The target was a putative transcriptional regulator from Actinomycetes.

Target sequence: MTIIDRMSRRGYAAGMSGVIDETHPGADELRLSAVLAALSDPARLAAVRALAAVDEVACTELQQRAGLTIGRSTFSYHQRVLREAGVLQARVRGARRMLSLRRDDLDANFPGLLDAVLDTAAEKL

Starting minibinder: SAAKAIFLRFRDRLLRPTERIYRKAIETGDPKNAPSYDSEDIVLKLAEALYEEKVKANGDDDDDDDQ

Folding the sequences together gives this model.
Amino acid sequence: MTIIDRMSRRGYAAGMSGVIDETHPGADELRLSAVLAALSDPARLAAVRALAAVDEVACTELQQRAGLTIGRSTFSYHQRVLREAGVLQARVRGARRMLSLRRDDLDANFPGLLDAVLDTAAEKL
Amino acid sequence: SAAKAIFLRFRDRLLRPTERIYRKAIETGDPKNAPSYDSEDIVLKLAEALYEEKVKANGDDDDDDDQ
């Protein structure tokens, strides 16, 4: 087992031969319907709210910050849905996988959308 | 009901930017973000998810002042 395989087990996304097997869209590939669908889940909304409060957070910390008591595999699925829609991105820093909102990309492509979602989520009932 | 009023308010807030984006896509001929047959359903599902997340985050029953 190589060092790259161990990094992959710790949440590193290892690009093979310099090609990233990327599953998230570039900024010019964002689709409104995909972003809306990805946000249309209470667990994913809680995660997005938690990400909006920070610049960046470790993947292992995001679930706790969002208050989600779901299983880790279920949370990983939700994270993948958000990433593949282009709502969040992952960056590897050392042994940790760091998550952040693609706020600049979302704001450029869908002016006002993210703000409307976050403001609505912040409304006190 | 109060729940329906909150849902409609959430829906209306979300429709405003989405309709603006759809209108611009139509004006510029951008098929990527043009509205489709399910565009309203997607916004309604988002409004439902926002309402559900807010209810879970706030709880069903505040300890109220009748105690």
């Amino acid at each position: 087992m190589t060092i790259i395989d161990r990094m992959s087990r710790r949440g590193y996304a290892a690009g093979m031969s310099g090609v990233i097997d990327e599953t998230h869209p570039g900024a010019d590939e964002l689709r409104l319907s995909a972003v809306l669908a990805a946000l249309s889940d209470p667990a994913r909304l809680a995660a997005v709210r938690a990400l909006a409060a920070v610049d960046e957070v470790a993947c292992t910390e995001l679930q706790q910050r969002a208050g989600l008591t779901i299983g880790r595999s279920t949370f990983s699925y939700h994270q993948r849905v958000l990433r593949e829609a282009g709502v969040l991105q992952a960056r590897v820093r050392g042994a940790r996988r760091m998550l952040s909102l693609r706020r600049d990309d979302l704001d450029a492509n869908f002016p006002g959308l993210l703000d409307a979602v976050l403001d609505t989520a912040a409304e006190k009932l | 009901s109060a729940a329906k009023a909150i849902f409609l308010r959430f829906r209306d807030r979300l429709l405003r930017p989405t309709e603006r984006i759809y209108r611009k896509a139509i004006e510029t001929g951008d098929p990527k973000n043009a509205p489709s047959y399910d565009s309203e359903d997607i916004v309604l599902k988002l409004a439902e998810a926002l309402y559900e997340e807010k209810v879970k985050a706030n709880g069903d029953d505040d300890d109220d002042d009748d105690q």

Every structure and every change in binding described here was computed, not measured.

The first variant combined two swaps in the binder, Ile21 to Glu and Ile42 to Leu. Ile21, in helix 1, lay against the target's Leu32 and Phe110, while Ile42, in helix 2, met its Leu36. The pair was predicted to come out far behind the starting design, which remained the reference. No reliable complex emerged. Burying a carboxylate among hydrophobic side chains was the likelier problem, although this variant could not separate the swaps.

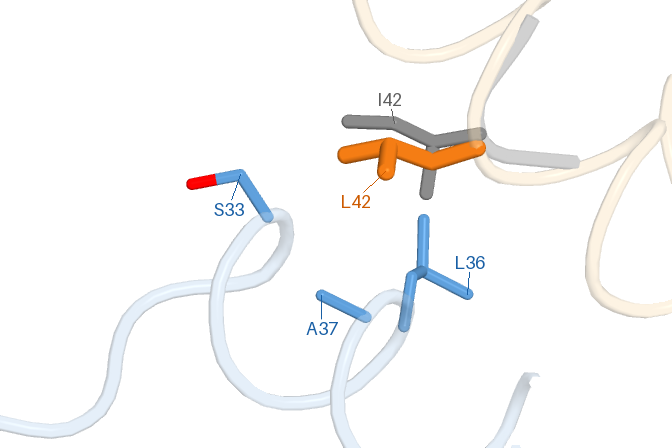
Ile42 to Leu, with the old side chain in gray, the new one in orange, and target Ser33, Leu36 and Ala37 in blue. The close-ups each come from a single predicted structure, whose polar contacts are dashed; the text goes by what most predictions agree on, which may be fewer bonds.

Next came Glu53 to Lys in the binder's helix 2. The glutamate rested against target Pro42, Leu45, Ala46 and Arg49, forming a salt bridge with the arginine. Relative to the reference, the swap seemed to strongly disfavor complex formation, and the binder could not be placed with confidence. Reversing the charge probably turned attraction to target Arg49 into repulsion.

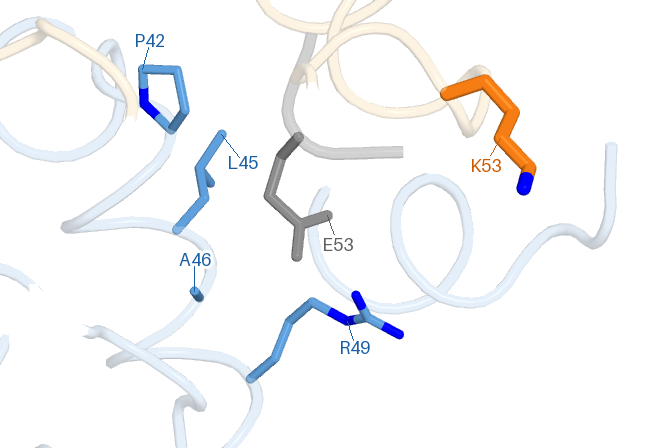
Glu53 to Lys, laid onto the reference pose beside target Pro42, Leu45, Ala46 and Arg49.

In the binder's loop, Lys32 to Tyr was paired with Asn33 to Tyr. Lys32 touched target Arg31 and hydrogen-bonded to the backbone of target Asp28, while Asn33 bonded to the backbone of target Leu32. Together the swaps sharply decreased predicted affinity, leaving no trustworthy pose to inspect. Two bulky rings may have been unable to reproduce those close polar contacts.

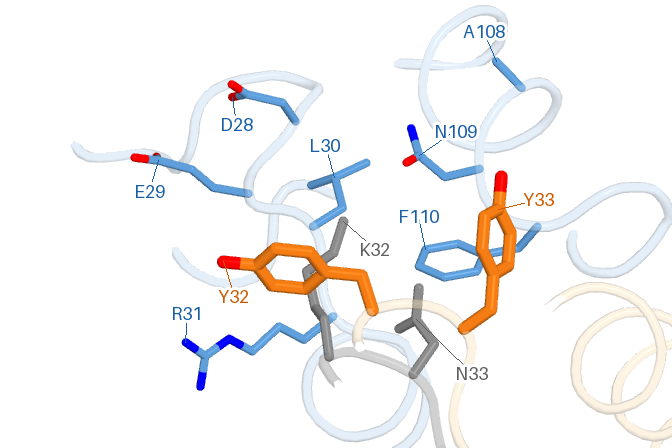
Lys32 to Tyr and Asn33 to Tyr, near target Asp28, Arg31 and Phe110.

Lys54 to Phe changed a helix 2 residue that touched target Leu125, bonded to the backbone of target Ala121 and Glu123, and sat near the like charge of target Arg49. This variant came out ahead in the prediction and became the reference. The ring settled against target Glu123, as did binder Phe10. Binder Arg13 gained contacts with target Ala116 and Asp119, while binder Leu14 and Leu50 gave up some packing. Relief of charge repulsion, together with the new packing, plausibly outweighed the lost hydrogen bonds.

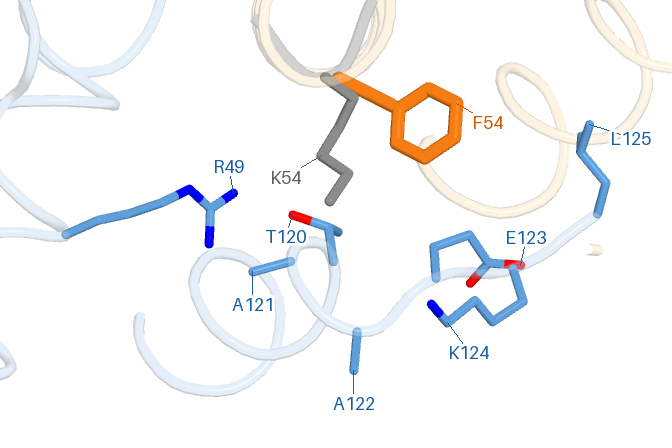
Lys54 to Phe, with target Arg49 and the stretch from Thr120 through Leu125.

On that background, the binder received Pro17 to Val and Asn58 to His. Pro17, in helix 1, lay on target Gly112 and Leu113, whereas Asn58, in helix 2, had no steady partner. The pair was predicted to favor complex formation, and both swaps joined Phe54 in the new reference. Val17 kept the proline's partners, and His58 only grazed target Leu125. Valine may have steadied the helix by restoring a backbone amide hydrogen, but neither swap was tested alone.

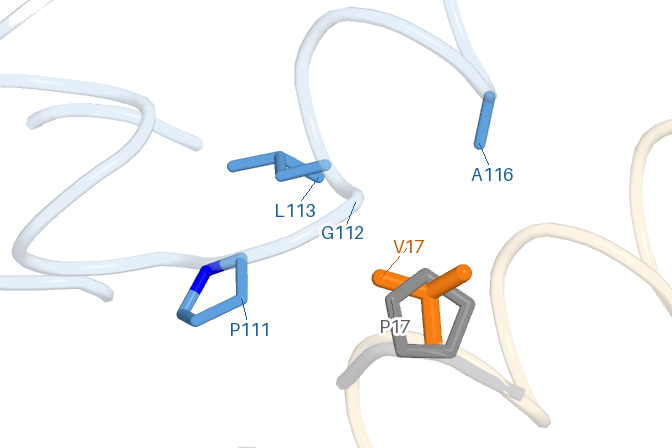
Pro17 to Val, facing target Pro111, Gly112, Leu113 and Ala116.

Ile6 to Trp enlarged a side chain in the binder's helix 1 that touched Glu123 and Leu125 in the target's tail. Computed affinity fell steeply. The indole kept both partners and reached target Thr120, but binder Phe10, Leu46 and Glu53 lost their packing against target Glu123, Leu45 and Ala46, respectively. Accommodating so large a ring probably unsettled the rest of the interface.

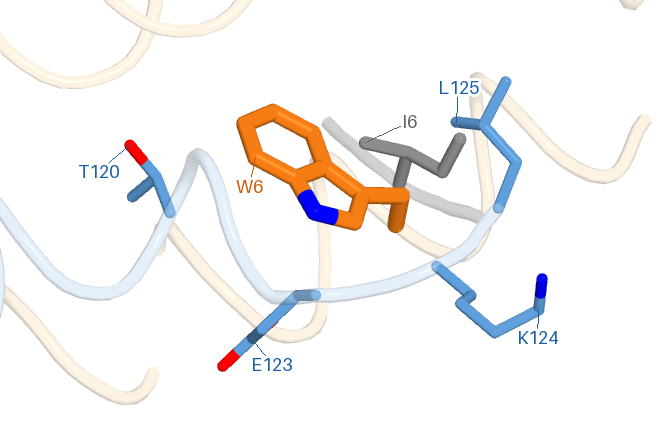
Ile6 to Trp, beside target Thr120, Glu123, Lys124 and Leu125.

Ile42 to Val and Glu53 to Arg were made together in the binder's helix 2. Ile42 contacted target Leu36, and Glu53 bridged to target Arg49 while lying across Pro42, Leu45 and Ala46 of the same target helix. The prediction put this variant behind the reference. Val42 still reached target Leu36, but Arg53 packed only against target Ala46 and brought its positive charge near target Arg49. As with lysine there, repulsion was a likely cause, though the valine may have contributed.

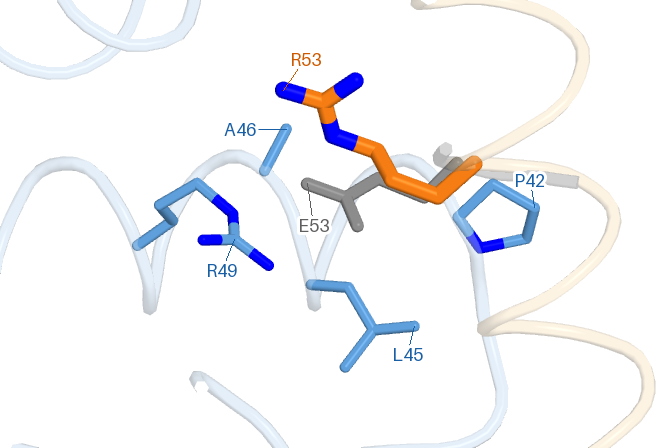
Glu53 to Arg, opposite target Pro42, Leu45, Ala46 and Arg49.

Glu52 to Tyr altered the neighboring binder residue, which leaned on target Pro42. Relative to the reference, modelled complex formation seemed unaffected, and the swap was not kept. Tyrosine only brushed the proline, while binder Ala49 gained contact with it. The position apparently had little need for a negative charge.

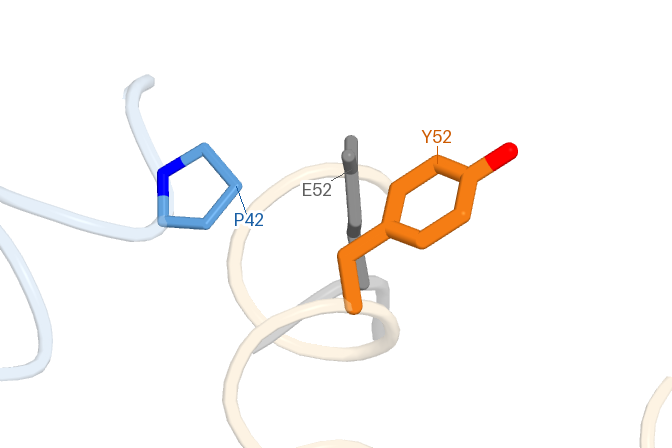
Glu52 to Tyr, next to target Pro42.

Ala2 to Arg in helix 1 and Ala57 to Leu in helix 2 replaced binder residues with no persistent target contact. The pair did not appreciably alter predicted affinity, so the reference stood. Arg2 lay against target Leu125 and bonded to its backbone, and Leu57 just reached target Arg49. Such peripheral contacts may have been too exposed or mobile to add much.

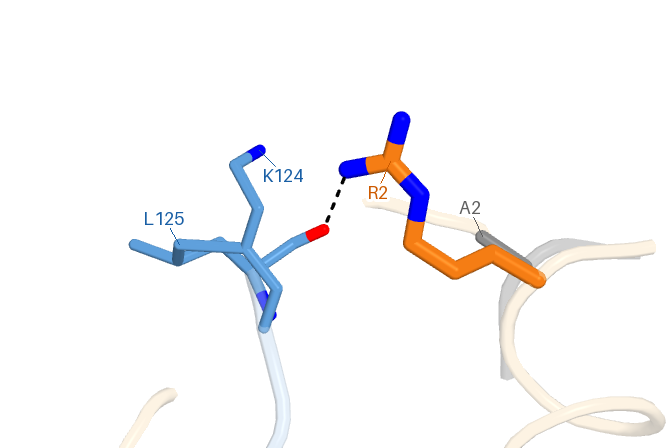
Ala2 to Arg, near target Lys124 and Leu125.

Val43 to Leu lengthened a residue in the binder's helix 2 that made only glancing contact with target Leu36. The variant was predicted to trail the reference. Leu43 found no steady partner, and among other shifts, binder Leu46 and Leu50 lost contact with target Leu45 and Val117, respectively. The compact valine perhaps helped to seat its neighbors, an indirect role that its own contacts would not reveal.

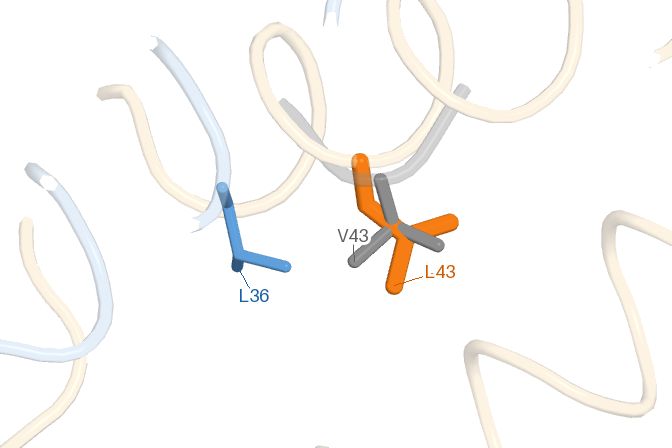
Val43 to Leu, with target Leu36.

Ala57 to Leu was then tried alone, at a binder position that had no regular contact with the target. It seemed to leave computed complex formation unchanged and was set aside. The leucine made no lasting contact either, suggesting that this part of helix 2 lay outside the working interface.

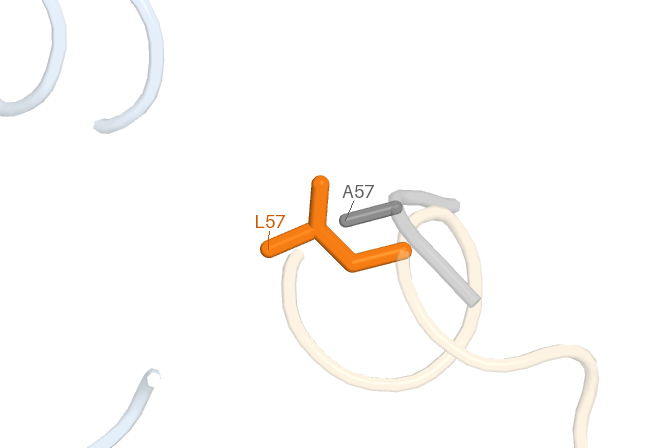
Ala57 to Leu, with no target residue close enough to be drawn.

Lys56 to Arg preserved the charge of a binder residue in helix 2 that skimmed target Pro42. Predicted affinity stayed about the same, and the reference was retained. Arginine hydrogen-bonded to the backbone of target Ala66 and Gly67, while the salt bridge from binder Glu53 to target Arg49 disappeared. Either the gain and loss cancelled, or the new bonds were worth little.

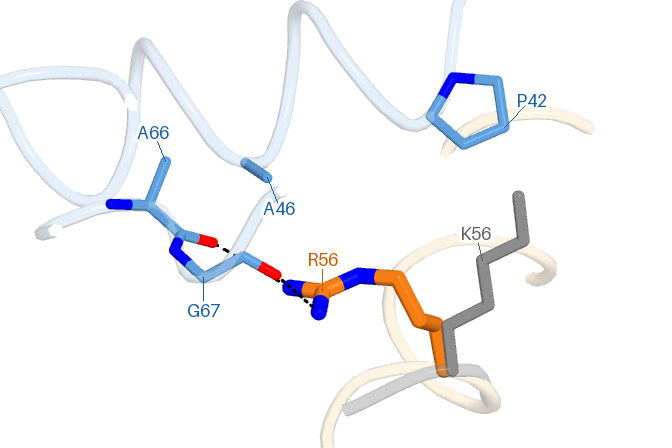
Lys56 to Arg, among target Pro42, Ala46, Ala66 and Gly67.

Asn33 to Trp replaced the binder loop residue that bonded to the backbone of target Leu32. In the prediction, it came out far behind the reference. Tryptophan lay against target Leu32 and Phe110, but the hydrogen bond was gone. Added hydrophobic surface apparently could not replace a small, well-placed polar group, a reading consistent with the earlier double tyrosine variant.

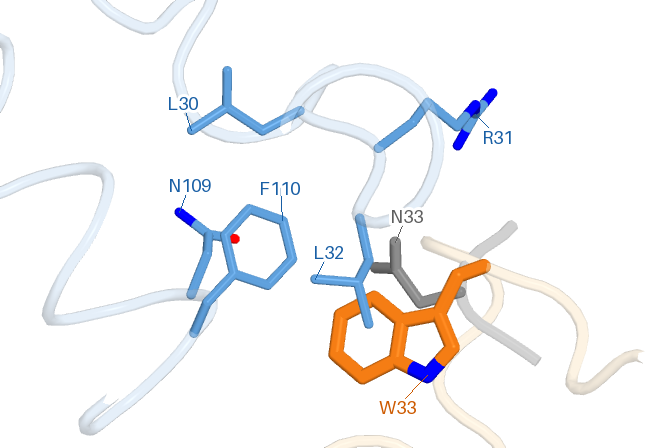
Asn33 to Trp, beside target Arg31, Leu32, Asn109 and Phe110.

Ala2 to Arg and Lys56 to Arg were next combined in the binder, where the alanine had no steady partner and the lysine lightly touched target Pro42. Modelled complex formation was essentially unaffected, and neither swap was carried forward. Arg2 met target Leu125, and Arg56 again bonded to the backbone of target Ala66 and Gly67. This time binder Glu53 kept its salt bridge, which suggested that the added contacts simply offered little.

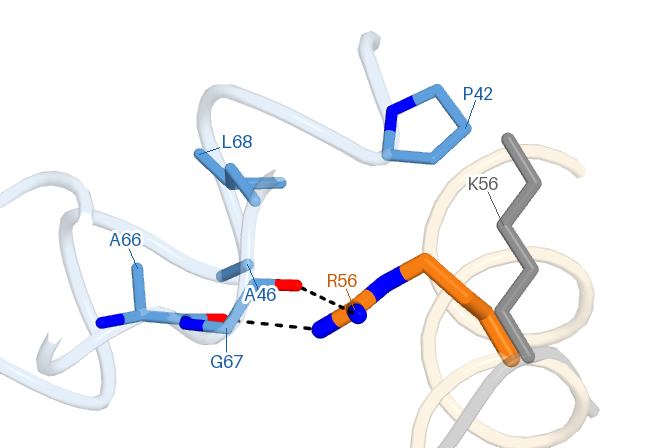
Lys56 to Arg, with target Pro42, Ala46, Ala66, Gly67 and Leu68.

Another variant joined Arg20 to Gln, in the binder's helix 1, with Ile42 to Leu. Arg20 grazed target Pro111, and Ile42 sat against target Leu36. The swaps left expected affinity about where it was and were not adopted. Gln20 had no stable contact, while Leu42 touched target Ser33 as well as Leu36. Leucine thus looked tolerable here, strengthening the suspicion that Ile21 to Glu had caused the first variant's decline.

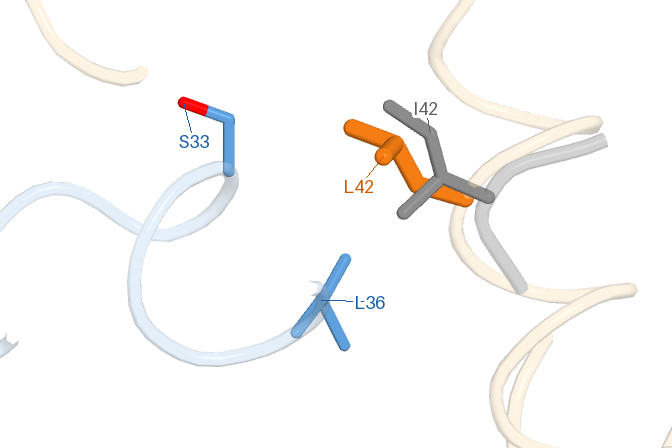
Ile42 to Leu, facing target Ser33 and Leu36.

Tyr22 to Lys removed an aromatic ring in the binder's helix 1 that rested on target Leu32. The variant was computed to fall behind the reference. Lysine still touched that leucine, but a flexible, charged chain probably covered it less effectively than a broad ring.

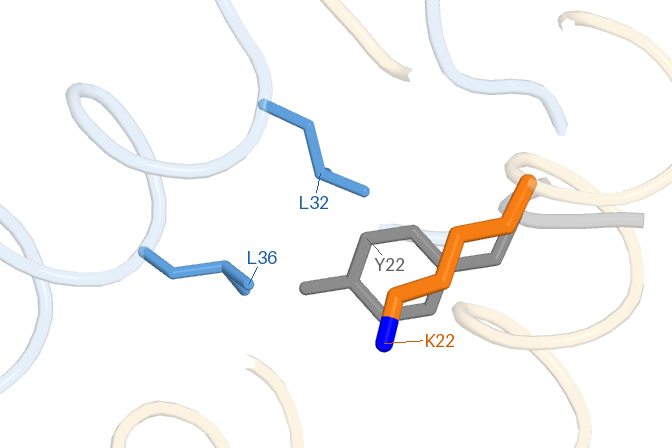
Tyr22 to Lys, near target Leu32 and Leu36.

Tyr22 to Leu put a branched aliphatic side chain in place of the same binder ring over target Leu32. Relative to the reference, it was predicted to strongly disfavor complex formation. Leucine also kept the contact, so hydrophobicity alone seemed insufficient, and tyrosine's reach, flat shape or polar tip may have mattered. The local contacts did not explain why leucine fared worse than lysine.

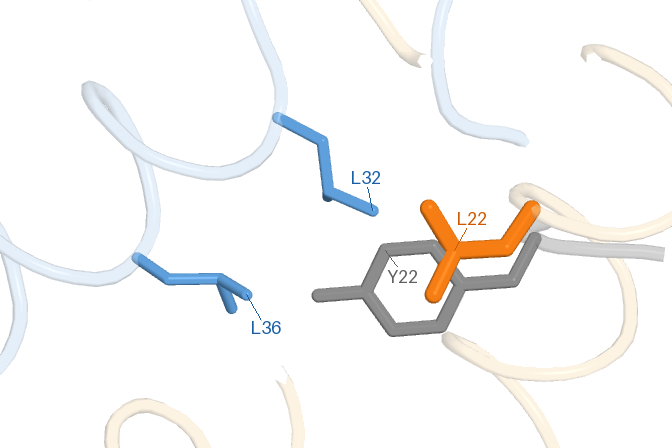
Tyr22 to Leu, near target Leu32 and Leu36.

Leu14 to Ile and Leu50 to His changed both binder helices. Leu14 only brushed target Ala116 and Val117, whereas Leu50 nestled among target Leu45, Val117 and Thr120. The combination decreased predicted affinity. Ile14 packed more closely against its partners, but His50 exchanged the leucine's packing for a hydrogen bond to target Arg49. Losing that nonpolar contact was the more plausible cost, though the swaps were not separated.

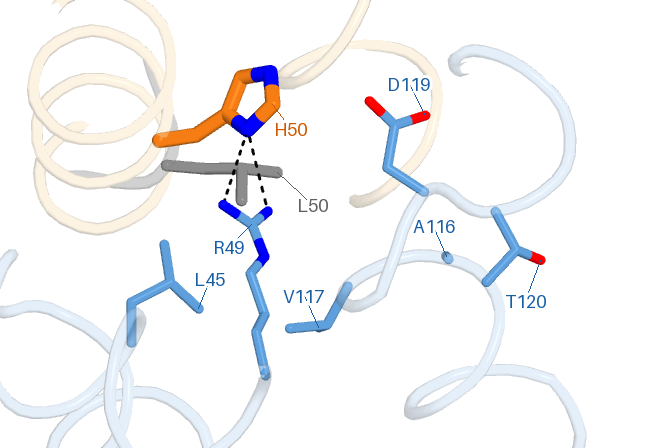
Leu50 to His, among target Leu45, Arg49, Val117 and Thr120.

Glu52 to Met returned to the helix 2 position where the binder leaned on target Pro42. The prediction placed it level with the reference, and it was not kept. Methionine preserved the proline contact, and nothing shifted elsewhere. As with tyrosine, the charge seemed dispensable.

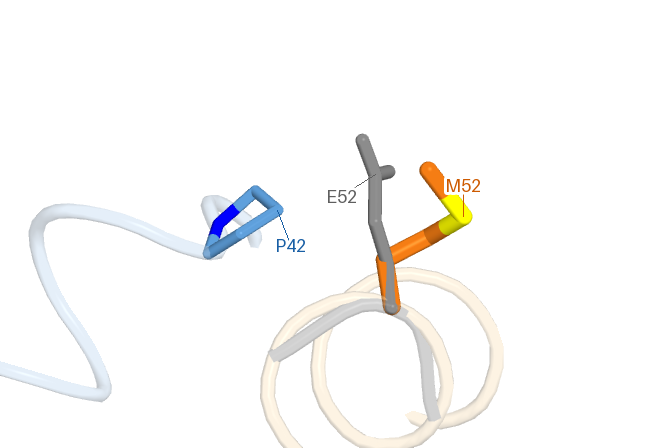
Glu52 to Met, next to target Pro42.

The best design overall carried Pro17 to Val, Lys54 to Phe and Asn58 to His. It was predicted to bind far better than the starting design, with a confidently modelled interface.

Final sequence: SAAKAIFLRFRDRLLRVTERIYRKAIETGDPKNAPSYDSEDIVLKLAEALYEEFVKAHGDDDDDDDQ

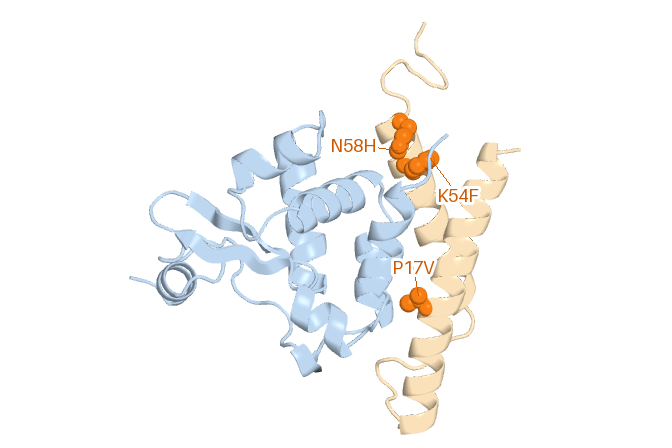
The whole final complex, with the target in pale blue, the binder in pale orange, and binder Val17, Phe54 and His58 as orange spheres.

Taken together, the predictions favored a binder with a closely fitted hydrophobic face and a few well-placed polar groups. Binder Thr18, Ile21, Tyr22 and Ile42 covered the target's Leu32, Leu36 and Phe110. Tyrosine was preferred to lysine or leucine at position 22, position 21 probably needed to stay nonpolar, and position 42 appeared to accept leucine. Binder Leu46 and Leu50 extended this face across target Leu39, Leu45 and Val117. Phenylalanine was favored over lysine at binder position 54, against the target's tail, and Val17 and His58 were favored as a pair.

Among the polar contacts, the predictions most clearly favored binder Glu53 opposite target Arg49 and binder Asn33 at the backbone of target Leu32. Binder Arg9 and Arg13 formed salt bridges to target Glu123, but were never varied. Within the binder, the predictions argued against positive charge at position 53, large rings at 6 or 33, leucine in place of Val43, and probably a polar residue at 50. Positions 2, 20, 52, 56 and 57 tolerated the swaps tried, but extra contacts around that rim brought no predicted gain in affinity.